Engineer: The site's most distinctive residue is a phenylalanine at the start of a helix, just past an arginine-bearing loop. The target is a starvation-inducible DNA-binding protein from Actinomycetes, and the binder is a 63-residue miniprotein.

Target: MNAKTTSEVSGKDVAKVLQPVLVDLVGLAQNGKQLHWHVRGRYFLPVHERLDVVIDDAREFADTVAERLVALDVAADGRPATVATTTNLPEVAPGFTSDDKVVGAVVDQLDATIARARTAMEALETTDPVSQDIVIEALRALEKHRWMFAAQLG

Starting binder: GLEWEDLDDETYKFVEKVQKELYAEVYKELGLGSIDELMQDPDFKKYADEAYDKALEAYEAAQ

In silico complex, binder last:
């Protein structure tokens, strides 16, 4: 059995599952930054600083996902309007937010991002294992972030 | 003692600034290289509470 070359992979089929992952990663970075700007409380600084680690990873994975789509000759769409209308992420409340509520909101953002990324991971096993590997790497990082923040809830 | 919810914005900003300075001292005293190391320390909440309480004391002393 010969492995598919890049030109033999269906970019349209990969995009059906990677485009949703892209918009969730872009949204995670922006929603994370919103929370980062507005966190207050006894644990403000650790939460504030740790959010930047999540944001940096989300941005790096978004770039990797978008560049994978382009390598398959499909346009990626990370525009703010597209993210706002197609993301699965819950809305983030505006304004200053207590550290315990920020931690809960970050876990909710990560859970939504992870859930759709896992759906993509399952679909990519047969469609494009190279794209699956990208999503698996993102999932490992996102699940570690989730664990770190969830530990602060209790 | 005062909780952060009871502080007006200017007072909170003062407390927040002192908290940042005290966390920097915690990193130095513990030899920490990252936020992950601080958050995994079993005494993390103790250090966070102490930093906040000391920041409030510094504010009250400056009145």
């Amino acid at each position: 059995m010969n492995a598919k070359t890049t030109s033999e992979v269906s970019g349209k089929d990969v995009a059906k599952v990677l485009q949703p992952v892209l918009v969730d990663l872009v949204g995670l970075a922006q929603n994370g930054k919103q929370l980062h700007w507005h966190v207050r409380g006894r644990y403000f600084l650790p939460v504030h600083e740790r959010l930047d680690v999540v944001i940096d990873d989300a941005r790096e994975f978004a770039d990797t996902v978008a560049e994978r789509l382009v390598a398959l000759d499909v346009a990626a769409d990370g525009r703010p309007a597209t993210v706002a209308t197609t993301t699965n992420l819950p809305e983030v409340a505006p304004g200053f937010t207590s550290d315990d509520k920020v931690v809960g909101a970050v876990v909710d953002q990560l859970d939504a991002t992870i859930a759709r990324a896992r759906t993509a991971m399952e679909a990519l096993e047969t469609t494009d294992p190279v794209s699956q590997d990208i999503v698996i790497e993102a999932l490992r990082a996102l699940e570690k972030h989730r664990w770190m923040f969830a530990a602060q809830l209790g | 003692g005062l909780e952060w919810e009871d502080l007006d914005d200017e007072t909170y900003k003062f407390v927040e600034k002192v908290q940042k300075e005290l966390y920097a001292e915690v990193y130095k005293e513990l030899g920490l290289g990252s936020i992950d190391e601080l958050m995994q320390d079993p005494d993390f909440k103790k250090y966070a509470d102490e930093a906040y309480d000391k920041a409030l004391e510094a504010y009250e002393a400056a009145q």

Analyst: Every structure and binding outcome here is computed, not measured. The starting binder has no reliable placement on the target, so its residues have no assignable contacts.

Engineer: What does Q19R, in the binder's first helix, do to predicted affinity?

Analyst: Reduces it. The binder remains unplaced, so contacts offer no explanation.

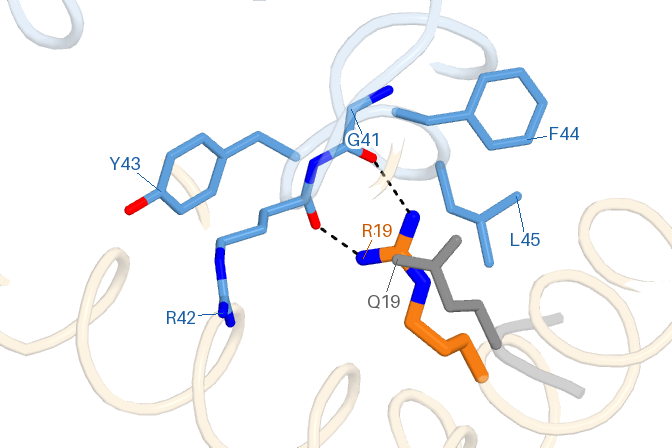
Q19R near target G41 through L45, with the old side chain gray, the new one orange and target residues blue. Only one of the repeated predictions is pictured each time, with dashes for its possible hydrogen bonds; the text goes by what most predictions agree on, which may be fewer bonds.

Engineer: Which direction does modelled binding move with Y12Q, in the same helix?

Analyst: It stays about flat. Trading the ring for an amide leaves the pose unresolved.

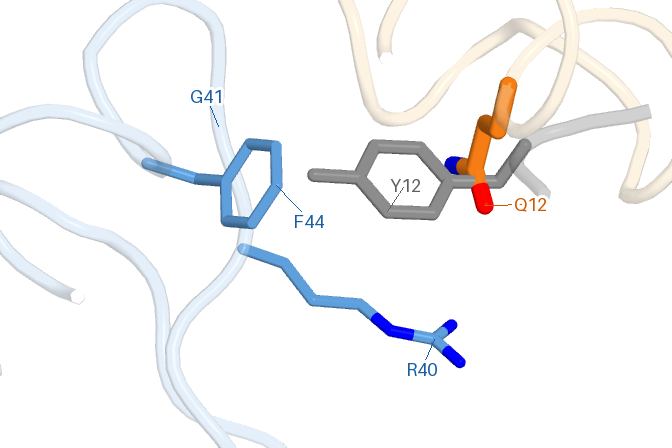
Y12Q near target R40, G41 and F44.

Engineer: Up, down or flat: predicted binding after D53W, in the third helix?

Analyst: Down. A bulky ring replaces a negative charge, but without a trustworthy pose the cause is unclear.

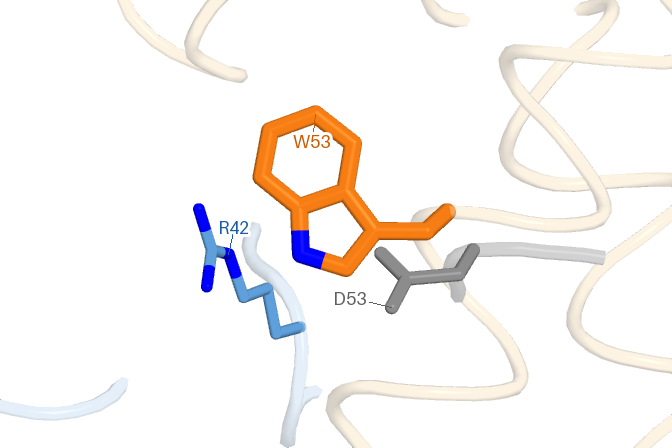
D53W near target R42.

Engineer: W4V+I35V+D36V changes the opening loop and second helix. Is it predicted to bind more strongly than the start?

Analyst: No, about equally, and still without a settled position. The substitutions could be neutral or could offset one another.

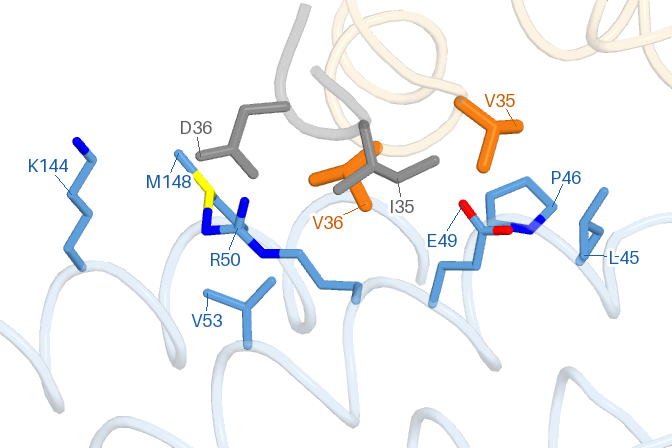
I35V and D36V near target P46, E49, R50 and M148.

Engineer: Does E16W, in the first helix, raise, lower or preserve expected binding?

Analyst: Lowers it. No dependable interface emerges to show why.

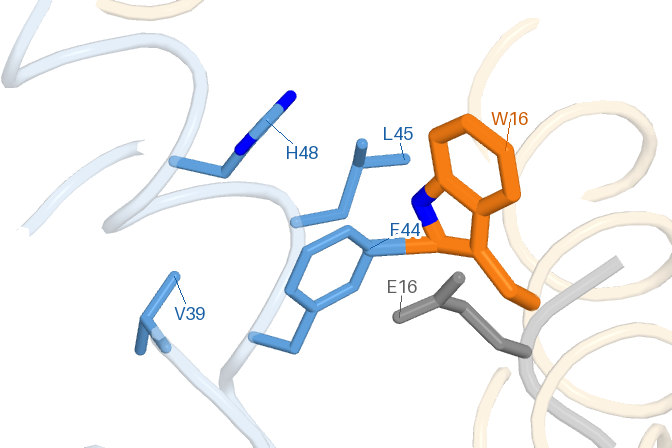
E16W near target V39, F44, L45 and H48.

Engineer: What does I35V alone do to predicted affinity?

Analyst: Raises it greatly, making this the best design so far. The binder now has a defined pose, with V35 against target P46, E49 and R50. Valine is one carbon smaller than isoleucine and may let the helix seat more closely. The earlier triple variant's other substitutions apparently masked this benefit.

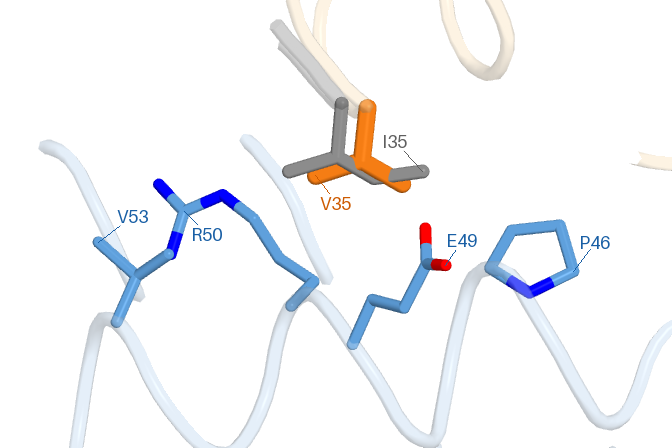
I35V near target P46, E49, R50 and V53.

Engineer: Binder K20 rests on target F44 and L45. Binder M39 touches target P46, R50 and Q152, with a backbone hydrogen bond to the last. Which direction does modelled binding move with K20R+M39I?

Analyst: Upward, and both carry forward. R20 keeps the same partners, while I39 loses the hydrogen bond but adds target M148 and L153. A branched side chain may fill this largely nonpolar patch better, though neither substitution is isolated.

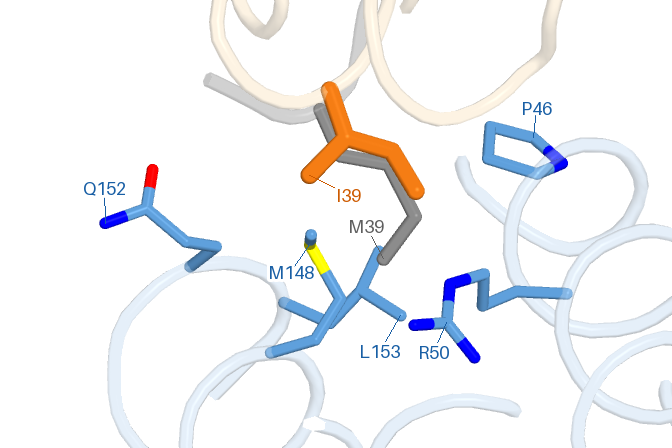
M39I near target P46, R50, M148, Q152 and L153.

Engineer: I39F puts a ring into that patch. Predicted binding: up, down or flat?

Analyst: Far down. F39 reaches target V47 and regains the backbone hydrogen bond, but loses target L153. Binder L38 and F44 also gain contacts, so more touching need not help. The rigid ring probably fits poorly.

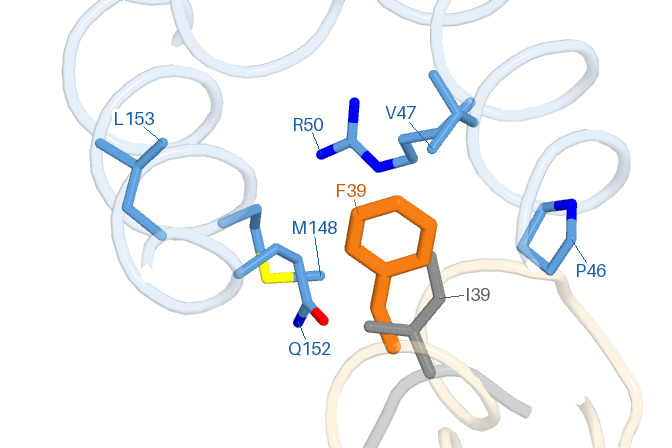
I39F near target P46, V47, R50, M148, Q152 and L153.

Engineer: Binder V35 sits against target P46, E49 and R50, the binder's own F44 touches target Y43, P46 and L153, and binder D53 pairs with target R42. Is V35Q+F44H+D53A predicted to beat the best design so far?

Analyst: No, it is much weaker, and the pose becomes unreliable. Two nonpolar contacts turn polar and a salt bridge disappears, any of which could be responsible.

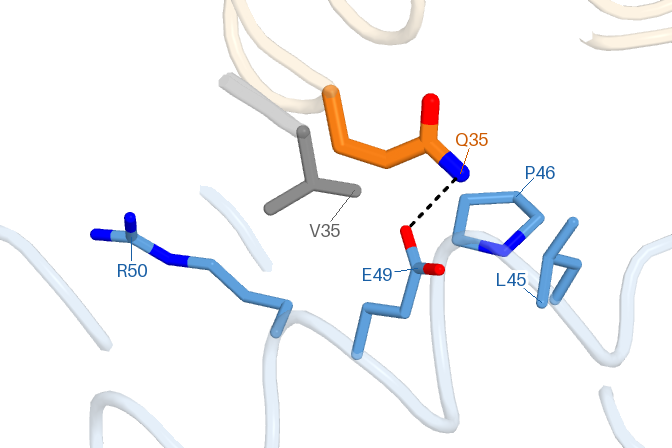
V35Q near target L45, P46, E49 and R50.

Engineer: Binder D9 pairs with target R40, while binder E16 and Q19 lean on target F44. Does D9P+E16P+Q19R raise, lower or preserve expected binding?

Analyst: Lowers it sharply, leaving no credible pose. Prolines may distort the first helix, and Q19R was already unfavorable in the starting binder.

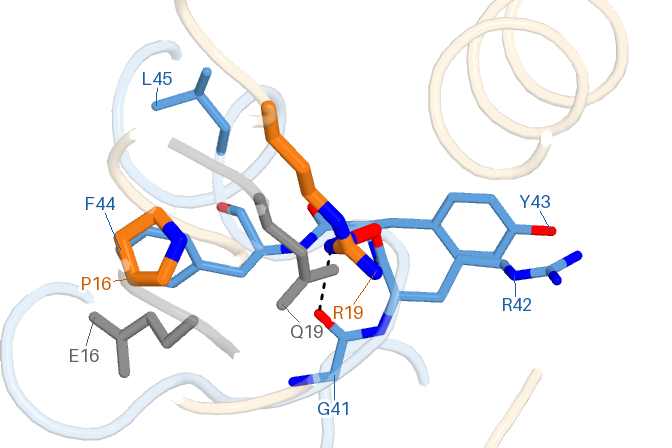
Q19R and E16P near target G41 through L45.

Engineer: Binder E16 touches target F44, and binder K45 lies against target Y43. What does E16S+K45Y do to predicted affinity?

Analyst: Reduces it greatly, and the placement is again uncertain. Long charged side chains can lay their carbon stems on aromatic rings. Serine may be too short for that, or tyrosine too bulky.

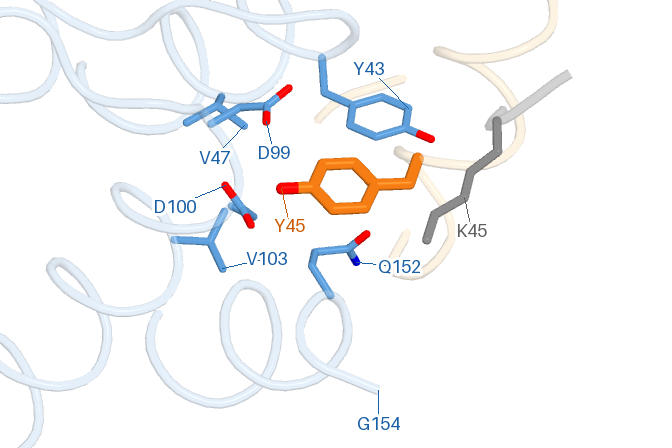
K45Y near target Y43, V47, D100 and Q152.

Engineer: Binder W4 covers target R40, G41 and S98. Binder Y12 touches target R40 and hydrogen-bonds to the backbone of G41. Which direction does modelled binding move with W4G+Y12D?

Analyst: Downward. G4 makes no lasting contact, although D12 forms a salt bridge with target R40. Binder Q19 and Y52 gain contacts with target G41, while binder E3 and Y23 lose theirs with R42. The new charge pair seemingly cannot replace the lost packing.

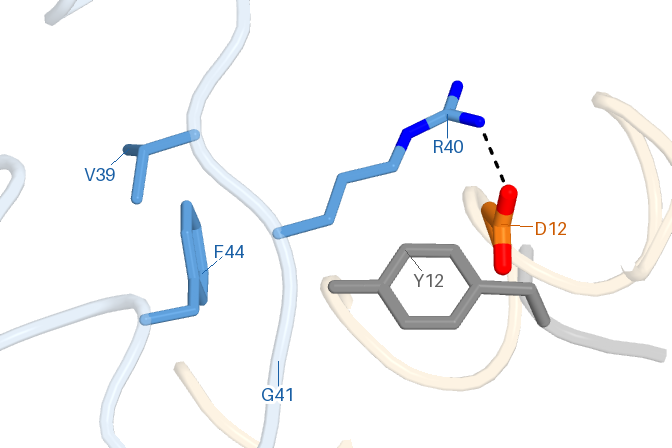
Y12D near target V39, R40, G41 and F44.

Engineer: Binder R20 lies on target F44 and L45, and binder L38 grazes target P46. Binder D49 pairs with target R42 and both touches and hydrogen-bonds to Y43. Up, down or flat in the predictions for R20L+L38F+D49Y?

Analyst: Down. L20 keeps its partners, F38 settles on target P46, and Y49 rests on target R42 and Y43. However, the salt bridges from binder positions 49 and 53 to R42 vanish, and binder D36 and Q40 leave target M148. Those losses plausibly outweigh the added aromatic packing.

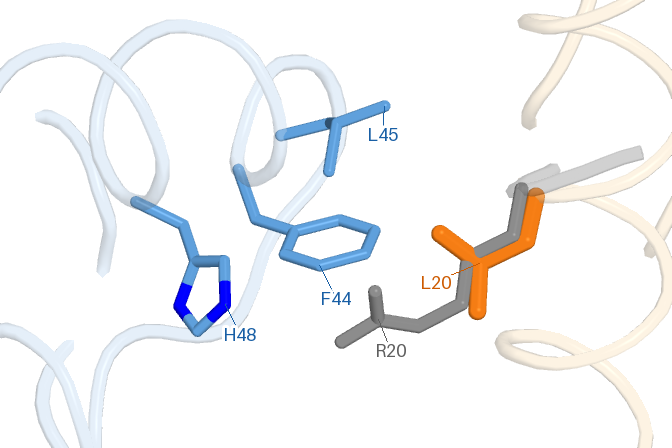
R20L near target F44, L45 and H48.

Engineer: Binder E3 and D49 both pair with target R42, and binder I39 occupies the patch by target M148. Is E3R+I39F+D49T a stronger binder in the predictions?

Analyst: No, far weaker. R3 finds no stable partner, T49 only brushes target R42, and binder D53 loses its salt bridge too. F39 reaches target V47 and F149 but again misses L153. I39F alone costs heavily, so the share due to the lost acids is uncertain.

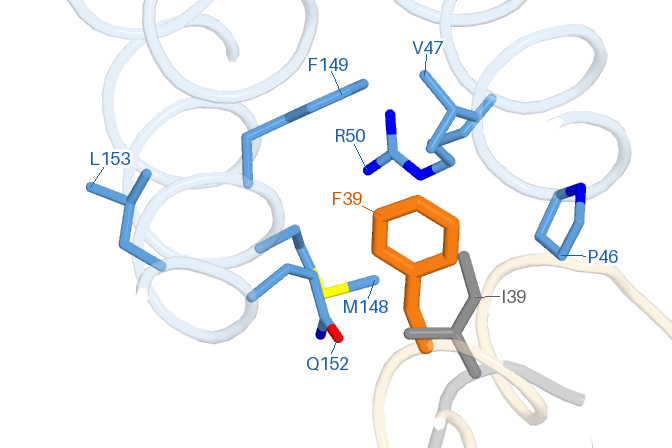
I39F near target P46, V47, M148, F149, Q152 and L153.

Engineer: Binder E3 pairs with target R42, binder E16 touches target F44, and binder F44 meets target Y43, P46 and L153. Does E3R+E16V+F44Y raise, lower or preserve expected binding?

Analyst: Lowers it greatly. R3 is again unpartnered, while V16 still touches target F44. Binder Y44 hydrogen-bonds to target Q152 but leaves L153. Binder Q19 comes off target F44, and binder D49 loses its hydrogen bond to Y43. The added hydroxyl may shift the packing, or R3 may be repelled by the target's arginines.

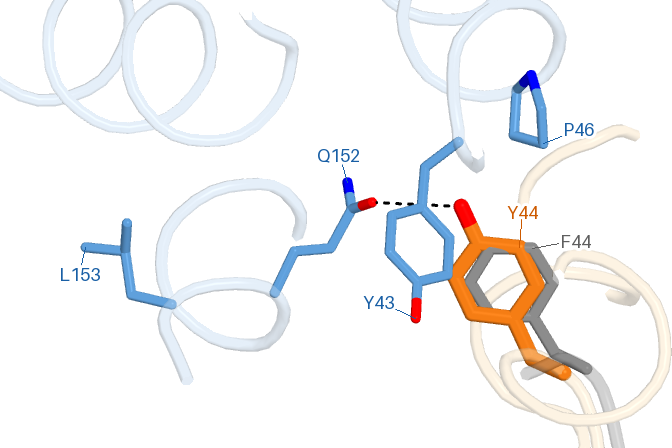
F44Y near target Y43, P46, Q152 and L153.

Engineer: Binder Y12 contacts target R40 and G41, binder V35 sits by target P46, E49 and R50, and binder Y52 rests on target R42. What does Y12E+V35M+Y52E do to predicted affinity?

Analyst: Reduces it steeply, with no reliable pose remaining. Methionine may overfill a space where even isoleucine seems too large, though losing both rings could also matter.

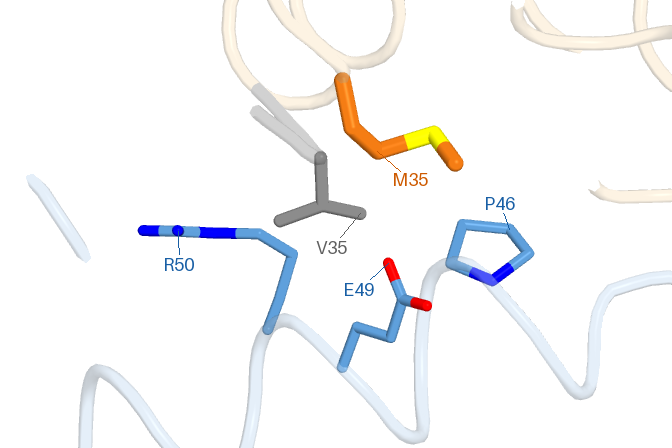
V35M near target P46, E49 and R50.

Engineer: Binder W4 covers target R40, G41 and S98, with binder Y12 also on R40 and G41, and binder Y52 on R42. Which direction does modelled binding move with W4V+Y12W+Y52F?

Analyst: Upward, and all three are kept. V4 touches target R40, F96, T97 and S98, W12 covers R40 and G41, and F52 stays on R42. Binder E16 gains a salt bridge to target R40, and binder Q19 a hydrogen bond to the G41 backbone, while the bonds from binder E3 and Y23 to R42 go. A smaller residue at 4 may make room for a larger ring at 12, but the credit cannot be divided.

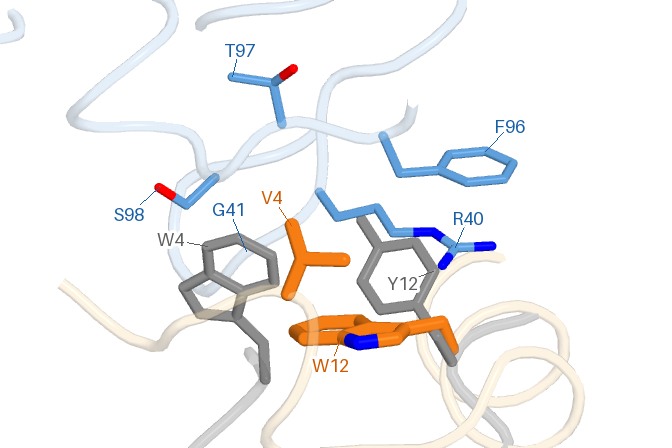
W4V and Y12W near target R40, G41, F96, T97 and S98, with the old binder laid onto the new pose.

Engineer: Which design is best overall?

Analyst: That one, carrying W4V+Y12W+K20R+I35V+M39I+Y52F. It has a confidently modelled interface and is predicted to bind far better than the start.

Final binder: GLEVEDLDDETWKFVEKVQRELYAEVYKELGLGSVDELIQDPDFKKYADEAFDKALEAYEAAQ

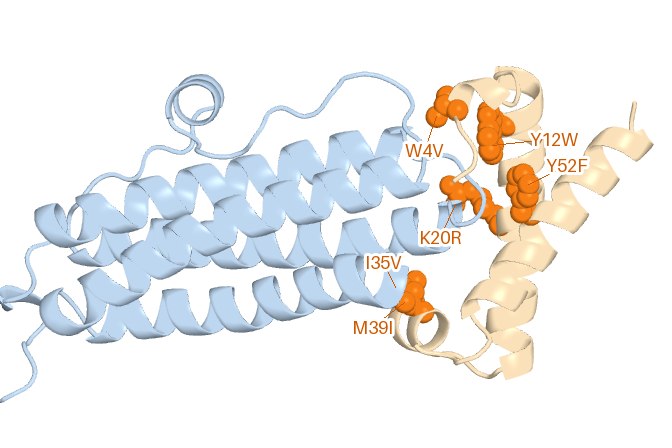
The final complex, with the target pale blue, the binder pale orange and side chains that differ from the start as orange spheres.

Engineer: What does this target want from a binder?

Analyst: The predictions favor compact nonpolar side chains around target P46. The clearest cases are valine at binder 35 and isoleucine rather than phenylalanine at 39, with binder F44 alongside reaching target L153.

On weaker evidence, they favor both an aromatic ring and acids at each loop arginine: binder W12, D9 and E16 at target R40, and binder F52, D49 and D53 at target R42. Binder V4 packs against the neighboring target loop at F96 through S98. The long polar side chains of binder E16, Q19 and R20 cover target F44, while binder K45 lies on target Y43.

The models argue against extra bulk at binder 35 or 39. Judging from combined substitutions, they also disfavor polar rings at binder 44, prolines in the first helix, and removing the acids or rings that face the target's arginines.